Interviewer: The target is a DUF722 domain-containing protein from Lactobacillales.

Target sequence: MASKDFKRVEQLLEDYPKLDSEIKKRRLALLYPVREYDENIGGSKSQSNTSLAENFVVTLDQDRRLARLEEQKFIIEEVLKKLHEDDYSVIKLYYFEKPRTLTWDGIAMATRNSRSRCFEVRKTVVEEIGRKLGELD

Starting minibinder sequence: MSEDEIEAEYEMLLDQVAALMRQLSEAEGEGDDEERERLSRQIDEAAEKLFARMEERIRARFEAAQ

The two are predicted to dock like this:
């Protein structure tokens, strides 16, 4: 895996604890879009009534941002749920707990892994997530 | 549930939310605040089911790619 792709997936993991909130925000924005031109009075009531419902159907079906966020969440969770408990703890301590308070030696001790095993878990998880995301593209 | 059944239920829920949105617009135009609040709650409930079905669509796509 190329270094920039590896770093990109690592960023997705670091952002994973916020992912549910981001999905919720996007869902609400699709259900209740902001009316930017209400100040203009030119906002049409007929546009509001009929086209809003029709636009919701088309917008939701075509919304690539919401679809991408949900794909990322699903794939990350699919990879994580297959991990042995100690291996999951490596990912949790390194990516999900901020600020990060443990060294790699500390993570190895806390998870009952060697330091080398911790690096293997990180690499395997990051690469597996990247592979599965590429399969859905 | 088959991919066809998942898609049919997704489309049905999508139509349900759209129909409720049209009713909400009518209630807003009539100034019926009690009906507006009732419909808003119904939209939230229907939308929750719709988004759960979207998650199932993603799972079905992933399983098909395996």
């Amino acid at each position: 895996m190329a270094s920039k792709d590896f770093k990109r997936v690592e960023q997705l993991l670091e952002d994973y604890p916020k992912l549910d909130s981001e999905i919720k925000k996007r869902r609400l924005a699709l259900l209740y879009p902001v009316r930017e031109y209400d100040e203009n009075i030119g906002g049409s009531k007929s546009q509001s009534n009929t086209s809003l419902a029709e636009n919701f159907v088309v917008t939701l079906d075509q919304d690539r941002r919401l679809a991408r966020l949900e794909e990322q969440k699903f794939i990350i969770e699919e990879v994580l749920k297959k991990l042995h408990e100690d291996d999951y703890s490596v990912i949790k301590l390194y990516y999900f707990e901020k600020p990060r308070t443990l060294t790699w030696d500390g993570i190895a001790m806390a998870t009952r892994n060697s330091r080398s095993r911790c690096f293997e878990v990180r690499k395997t998880v990051v690469e597996e997530i990247g592979r599965k995301l590429g399969e859905l593209d | 549930m088959s991919e066809d059944e998942i898609e049919a239920e997704y489309e049905m829920l999508l139509d349900q939310v759209a129909a409720l949105m049209r009713q909400l617009s009518e209630a807003e135009g009539e100034g019926d605040d009690e009906e507006r609040e009732r419909l808003s709650r119904q939209i939230d409930e229907a939308a929750e089911k719709l988004f759960a079905r979207m998650e199932e669509r993603i799972r079905a796509r992933f399983e098909a790619a395996q």

All structures and binding effects here come from computation rather than measurement.

The first trial is L24R, in the binder's first helix. What happens?

Designer: It is predicted to boost binding. The leucine has no steady contact with the target, whereas arginine hydrogen-bonds to the backbone of target L31 and lies against Y32. Its length and hydrogen-bonding tip probably suit this junction of helix and loop. Binder M21 also replaces F51 against target L31. This design becomes the incumbent.

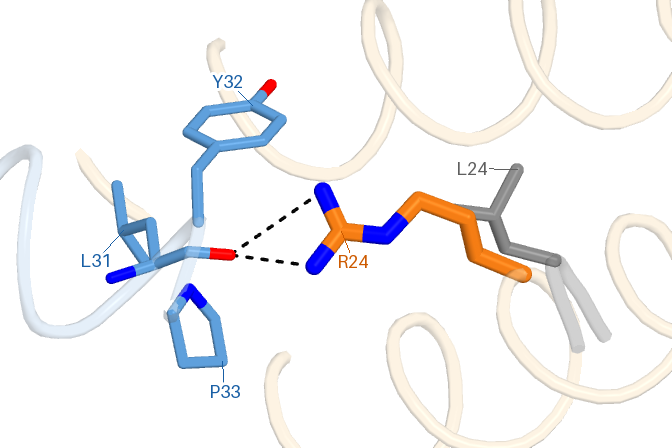
L24R near target L31, Y32 and P33, with the old side chain gray, the new one orange and target residues blue. The close-ups each come from a single predicted structure, whose polar contacts are dashed; the text follows the consensus of the predictions, so the two can differ.

Interviewer: What about F62R, near the end of the binder's second helix?

Designer: It ranks far worse. Phenylalanine rests against target F74, I75 and K132, while the arginine variant cannot be placed reliably. A charged group probably suits that largely nonpolar patch poorly. F62 stays.

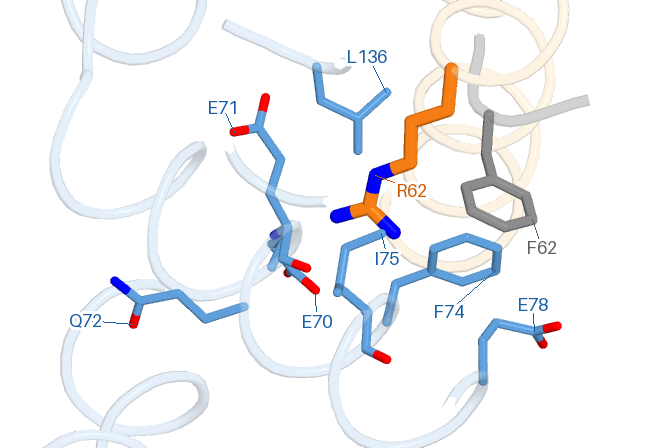
F62R overlaid on the incumbent's pose, near target F74, I75 and E78.

Interviewer: And S40I, earlier in that helix?

Designer: Predicted affinity falls. Binder S40 touches target Y32 and hydrogen-bonds to it through its own backbone. Isoleucine keeps the contact but loses the bond, which may explain the drop, even though binder F51 regains target L31. The serine stays.

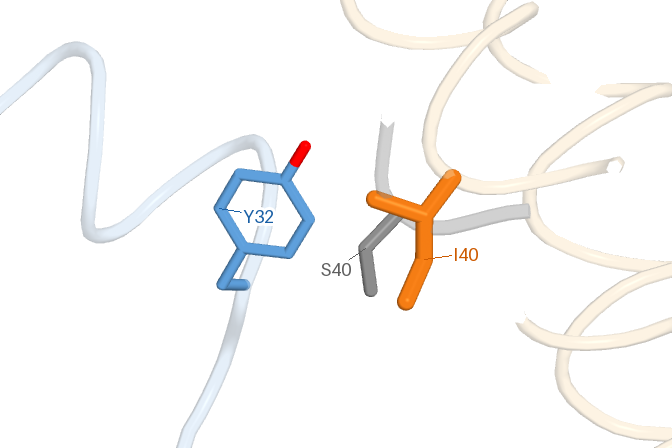
S40I beside target Y32.

Interviewer: How does R24E fare?

Designer: It is expected to hurt badly. Glutamate loses both the bond to target L31 and the contact with Y32. Its shorter, negative side chain cannot donate a hydrogen bond to a backbone carbonyl, which is a likely reason. Binder F51 again takes over target L31 from M21, and binder F62 loses target I75. R24 is retained.

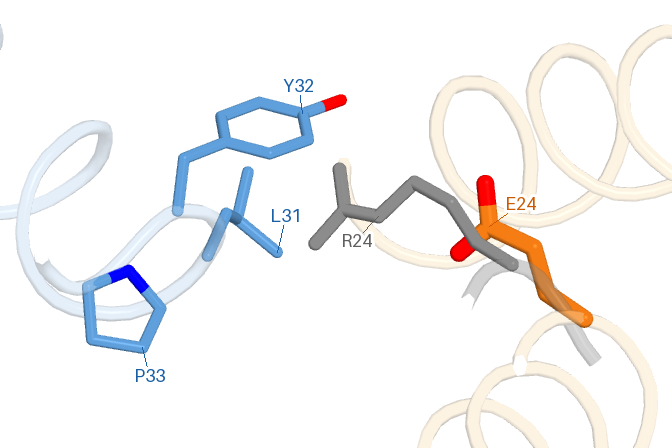
R24E with target L31, Y32 and P33.

Interviewer: What does S40K do?

Designer: It ranks worse than the incumbent. Lysine only grazes target Y32, the backbone hydrogen bond disappears, and binder M21 loses target L31. Both replacements forfeit that bond, suggesting that in this pose a small residue lets the binder's backbone approach the tyrosine.

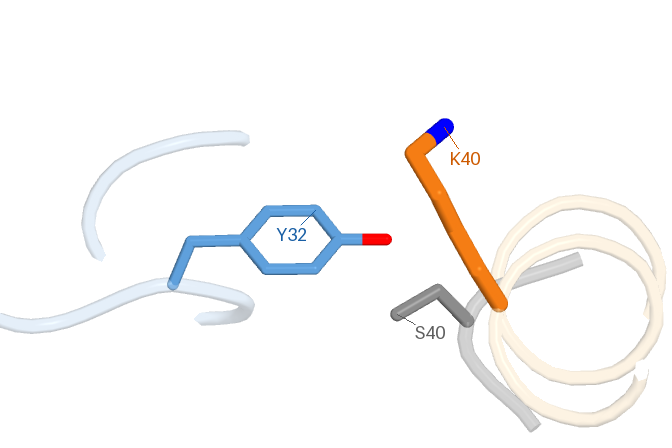
S40K next to target Y32.

Interviewer: How about A47I, midway along the second helix?

Designer: Predicted affinity falls sharply, so the edit is dropped. Alanine sits against target L31, and with isoleucine no dependable pose emerges. My inference is that the gap accommodates a methyl group but not a larger, branched side chain.

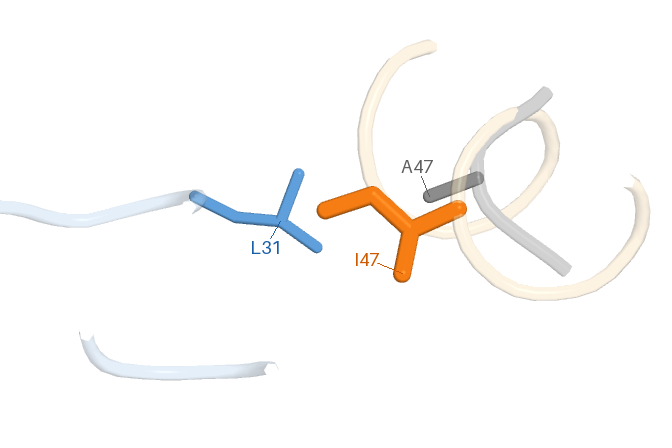
A47I overlaid on the incumbent's pose, beside target L31.

Interviewer: In the first helix, what comes of R22I?

Designer: The ranking is essentially unchanged. Arginine touches target A53. Isoleucine keeps that contact and adds target N49, but binder S25 loses N49 in turn. The exchange seems to offer no net benefit, and the incumbent keeps R22.

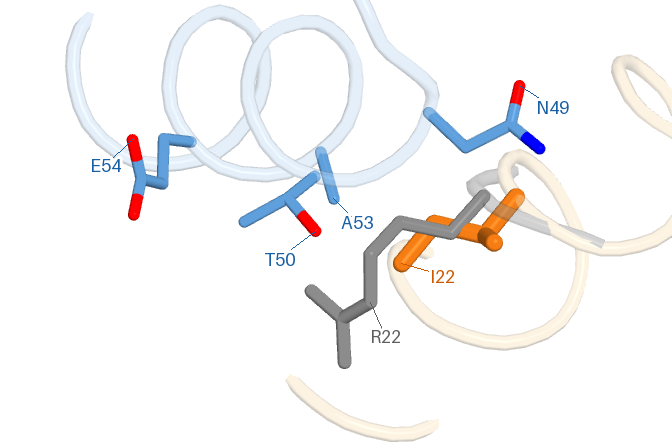
R22I among target N49, T50, A53 and E54.

Interviewer: E55K reverses a charge in the second helix. What is the result?

Designer: It is predicted to boost binding greatly. Glutamate forms a salt bridge with target R27 but sits near the negative E70. Lysine rests against E70 but sits near the positive R27, so charge alone does not explain the gain.

The pose also shifts. Binder Y10 now hydrogen-bonds to target D63, binder L14 trades target F56 and V57 for D63, binder M21 reaches target P33, and binder V17 leaves target F56. The benefit may come from this rearrangement as a whole. The incumbent is now L24R/E55K.

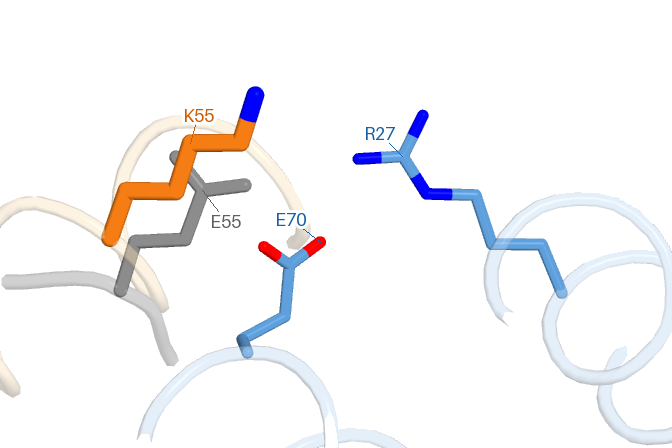
E55K with target R27 and E70.

Interviewer: What happens with A47M on that design?

Designer: It ranks far worse. Alanine still contacts target L31, and the methionine variant has no trustworthy placement. Since flexible methionine fares poorly just as branched isoleucine does, size is the likelier problem than branching. A47 stays.

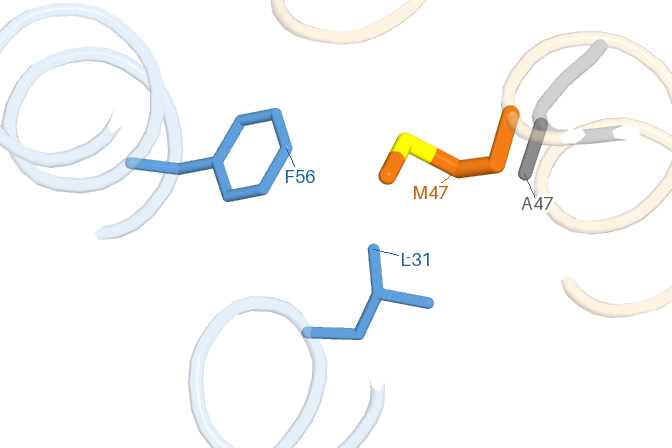
A47M near target L31 and F56.

Interviewer: And F62R, now with K55 present?

Designer: It is predicted to diminish binding severely here too. Arginine keeps target F74 and I75 and adds L136, but loses E78 and puts a positive charge near K132, which phenylalanine simply rests against. Repulsion there may contribute. The pose moves as well: the binder's first helix returns to target F56, Y10 and L14 lose target D63, and M21 loses target L31. The incumbent stands.

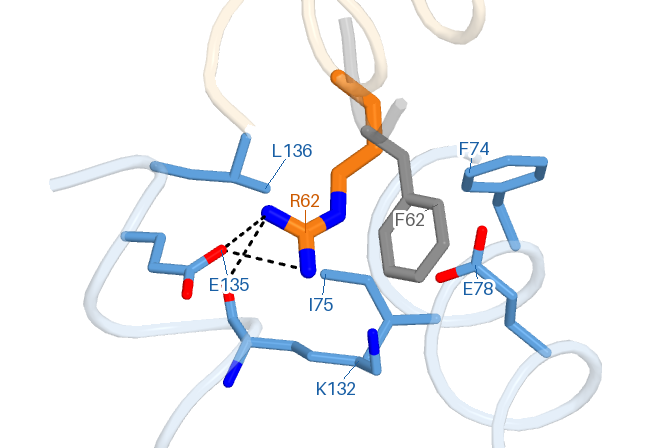
F62R among target F74, I75, E78, K132, E135 and L136.

Interviewer: What about M54Y, also in the second helix?

Designer: Predicted affinity falls steeply. Methionine lies across target L66, A67 and E70, while tyrosine leaves the binder's placement uncertain. A bendable, nonpolar chain may follow that surface in a way a broad, rigid ring cannot. M54 is kept.

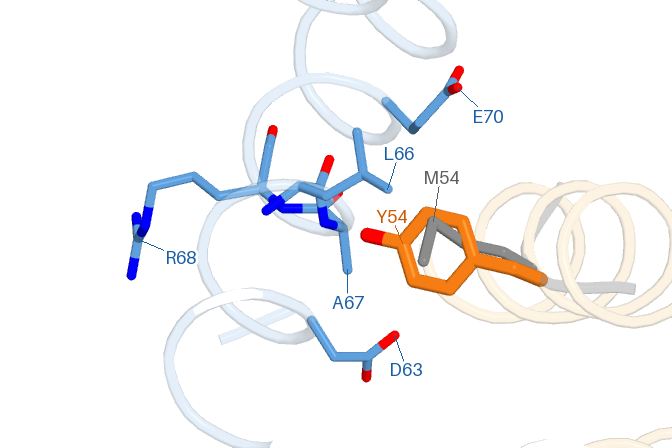
M54Y overlaid on the incumbent's pose, near target L66, A67 and E70.

Interviewer: R24L restores a starting residue. How does it compare?

Designer: It ranks far worse. The bond to target L31 and the contact with Y32 vanish, and leucine finds no steady replacement. Binder L14 also loses target D63, and binder M21 loses target P33. This suggests that R24 helps hold the shifted pose, and it stays.

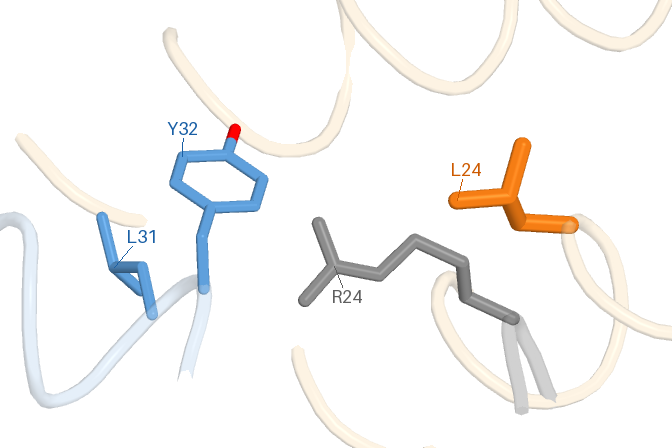
R24L beside target L31 and Y32.

Interviewer: What does M21I do, a helical turn away?

Designer: It is expected to help. Methionine touches target L31 and P33, and isoleucine keeps both while adding L30. Its compact, branched shape plausibly fits this nonpolar corner more snugly. Elsewhere, binder A18 gains target T59, while binder F51 gives up target L30. The incumbent becomes M21I/L24R/E55K.

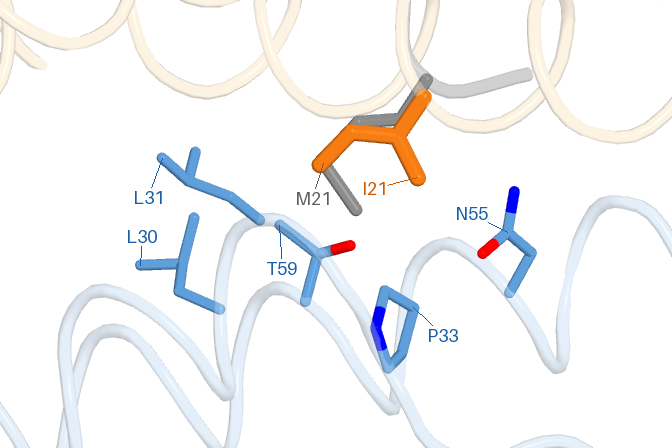
M21I among target L30, L31, P33, N55 and T59.

Interviewer: And S25A, further along the first helix?

Designer: Predicted affinity holds about level. Serine and alanine each only brush target R35, so the hydroxyl appears to contribute little. The edit is not carried forward.

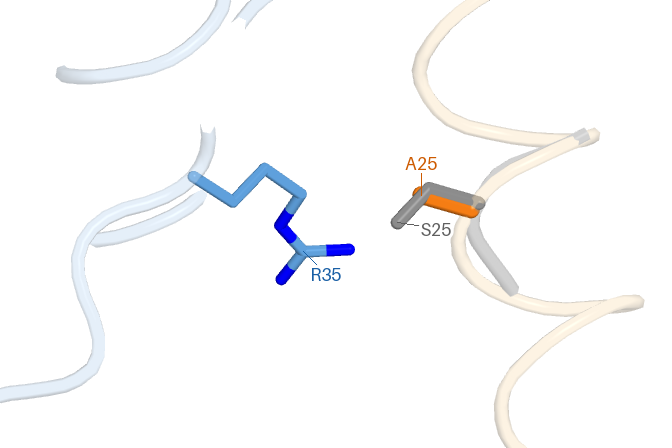
S25A near target R35.

Interviewer: How does A19S, in the same helix, turn out?

Designer: It ranks about the same. Neither residue makes lasting contact with the target, which probably explains why adding a hydroxyl matters so little. A19 remains.

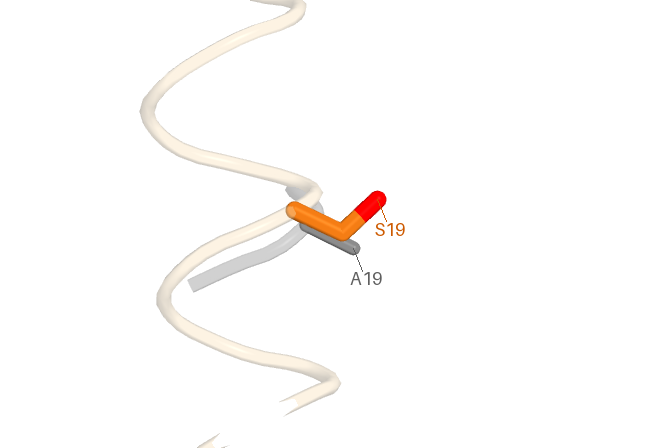
A19S, with no target residue close enough to be drawn.

Interviewer: What about S40K on the current incumbent?

Designer: This time it is expected to make little difference. Binder S40 no longer has a steady target contact, and lysine just skims target Y32. The earlier penalty coincides with losing a hydrogen bond that this incumbent already lacks, so the cost of the edit seems to depend on the pose. S40 stays.

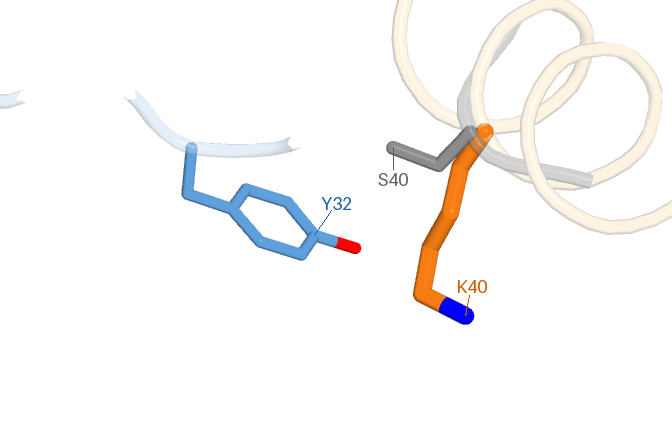
S40K with target Y32.

Interviewer: Which design is best overall?

Designer: M21I/L24R/E55K, which ranks far better than the start and has a confidently predicted interface.

Its sequence is: MSEDEIEAEYEMLLDQVAALIRQRSEAEGEGDDEERERLSRQIDEAAEKLFARMKERIRARFEAAQ

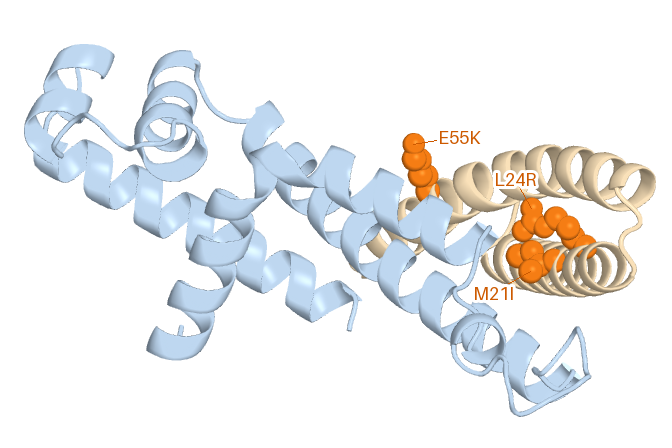
The whole final complex, with the target pale blue, the binder pale orange and the side chains of M21I/L24R/E55K as orange spheres.

Interviewer: What does this target want from a binder?

Designer: The predictions favor closely fitted nonpolar side chains supported by well-placed hydrogen bonds. Around target L30 to P33, that means isoleucine at binder position 21, a small alanine at 47, and arginine at 24 to reach the backbone of target L31. Along the target helix from L66 to E78, they favor a flexible methionine at binder position 54, lysine over glutamate at 55, and an aromatic ring at 62 against target F74 and I75.

Other binder residues share the modelled interface, though no trial edits them. Y10 and L14 meet target D63, A18 meets target F56 and T59, F51 meets target R27 and L66, and I58 and R59 meet target F74.

The predictions disfavor bulk at binder position 47, tyrosine at 54, arginine at 62, and leucine or glutamate at 24. Positions 19, 22 and 25 tolerate the replacements tried, while position 40 appears sensitive when its backbone bonds to target Y32.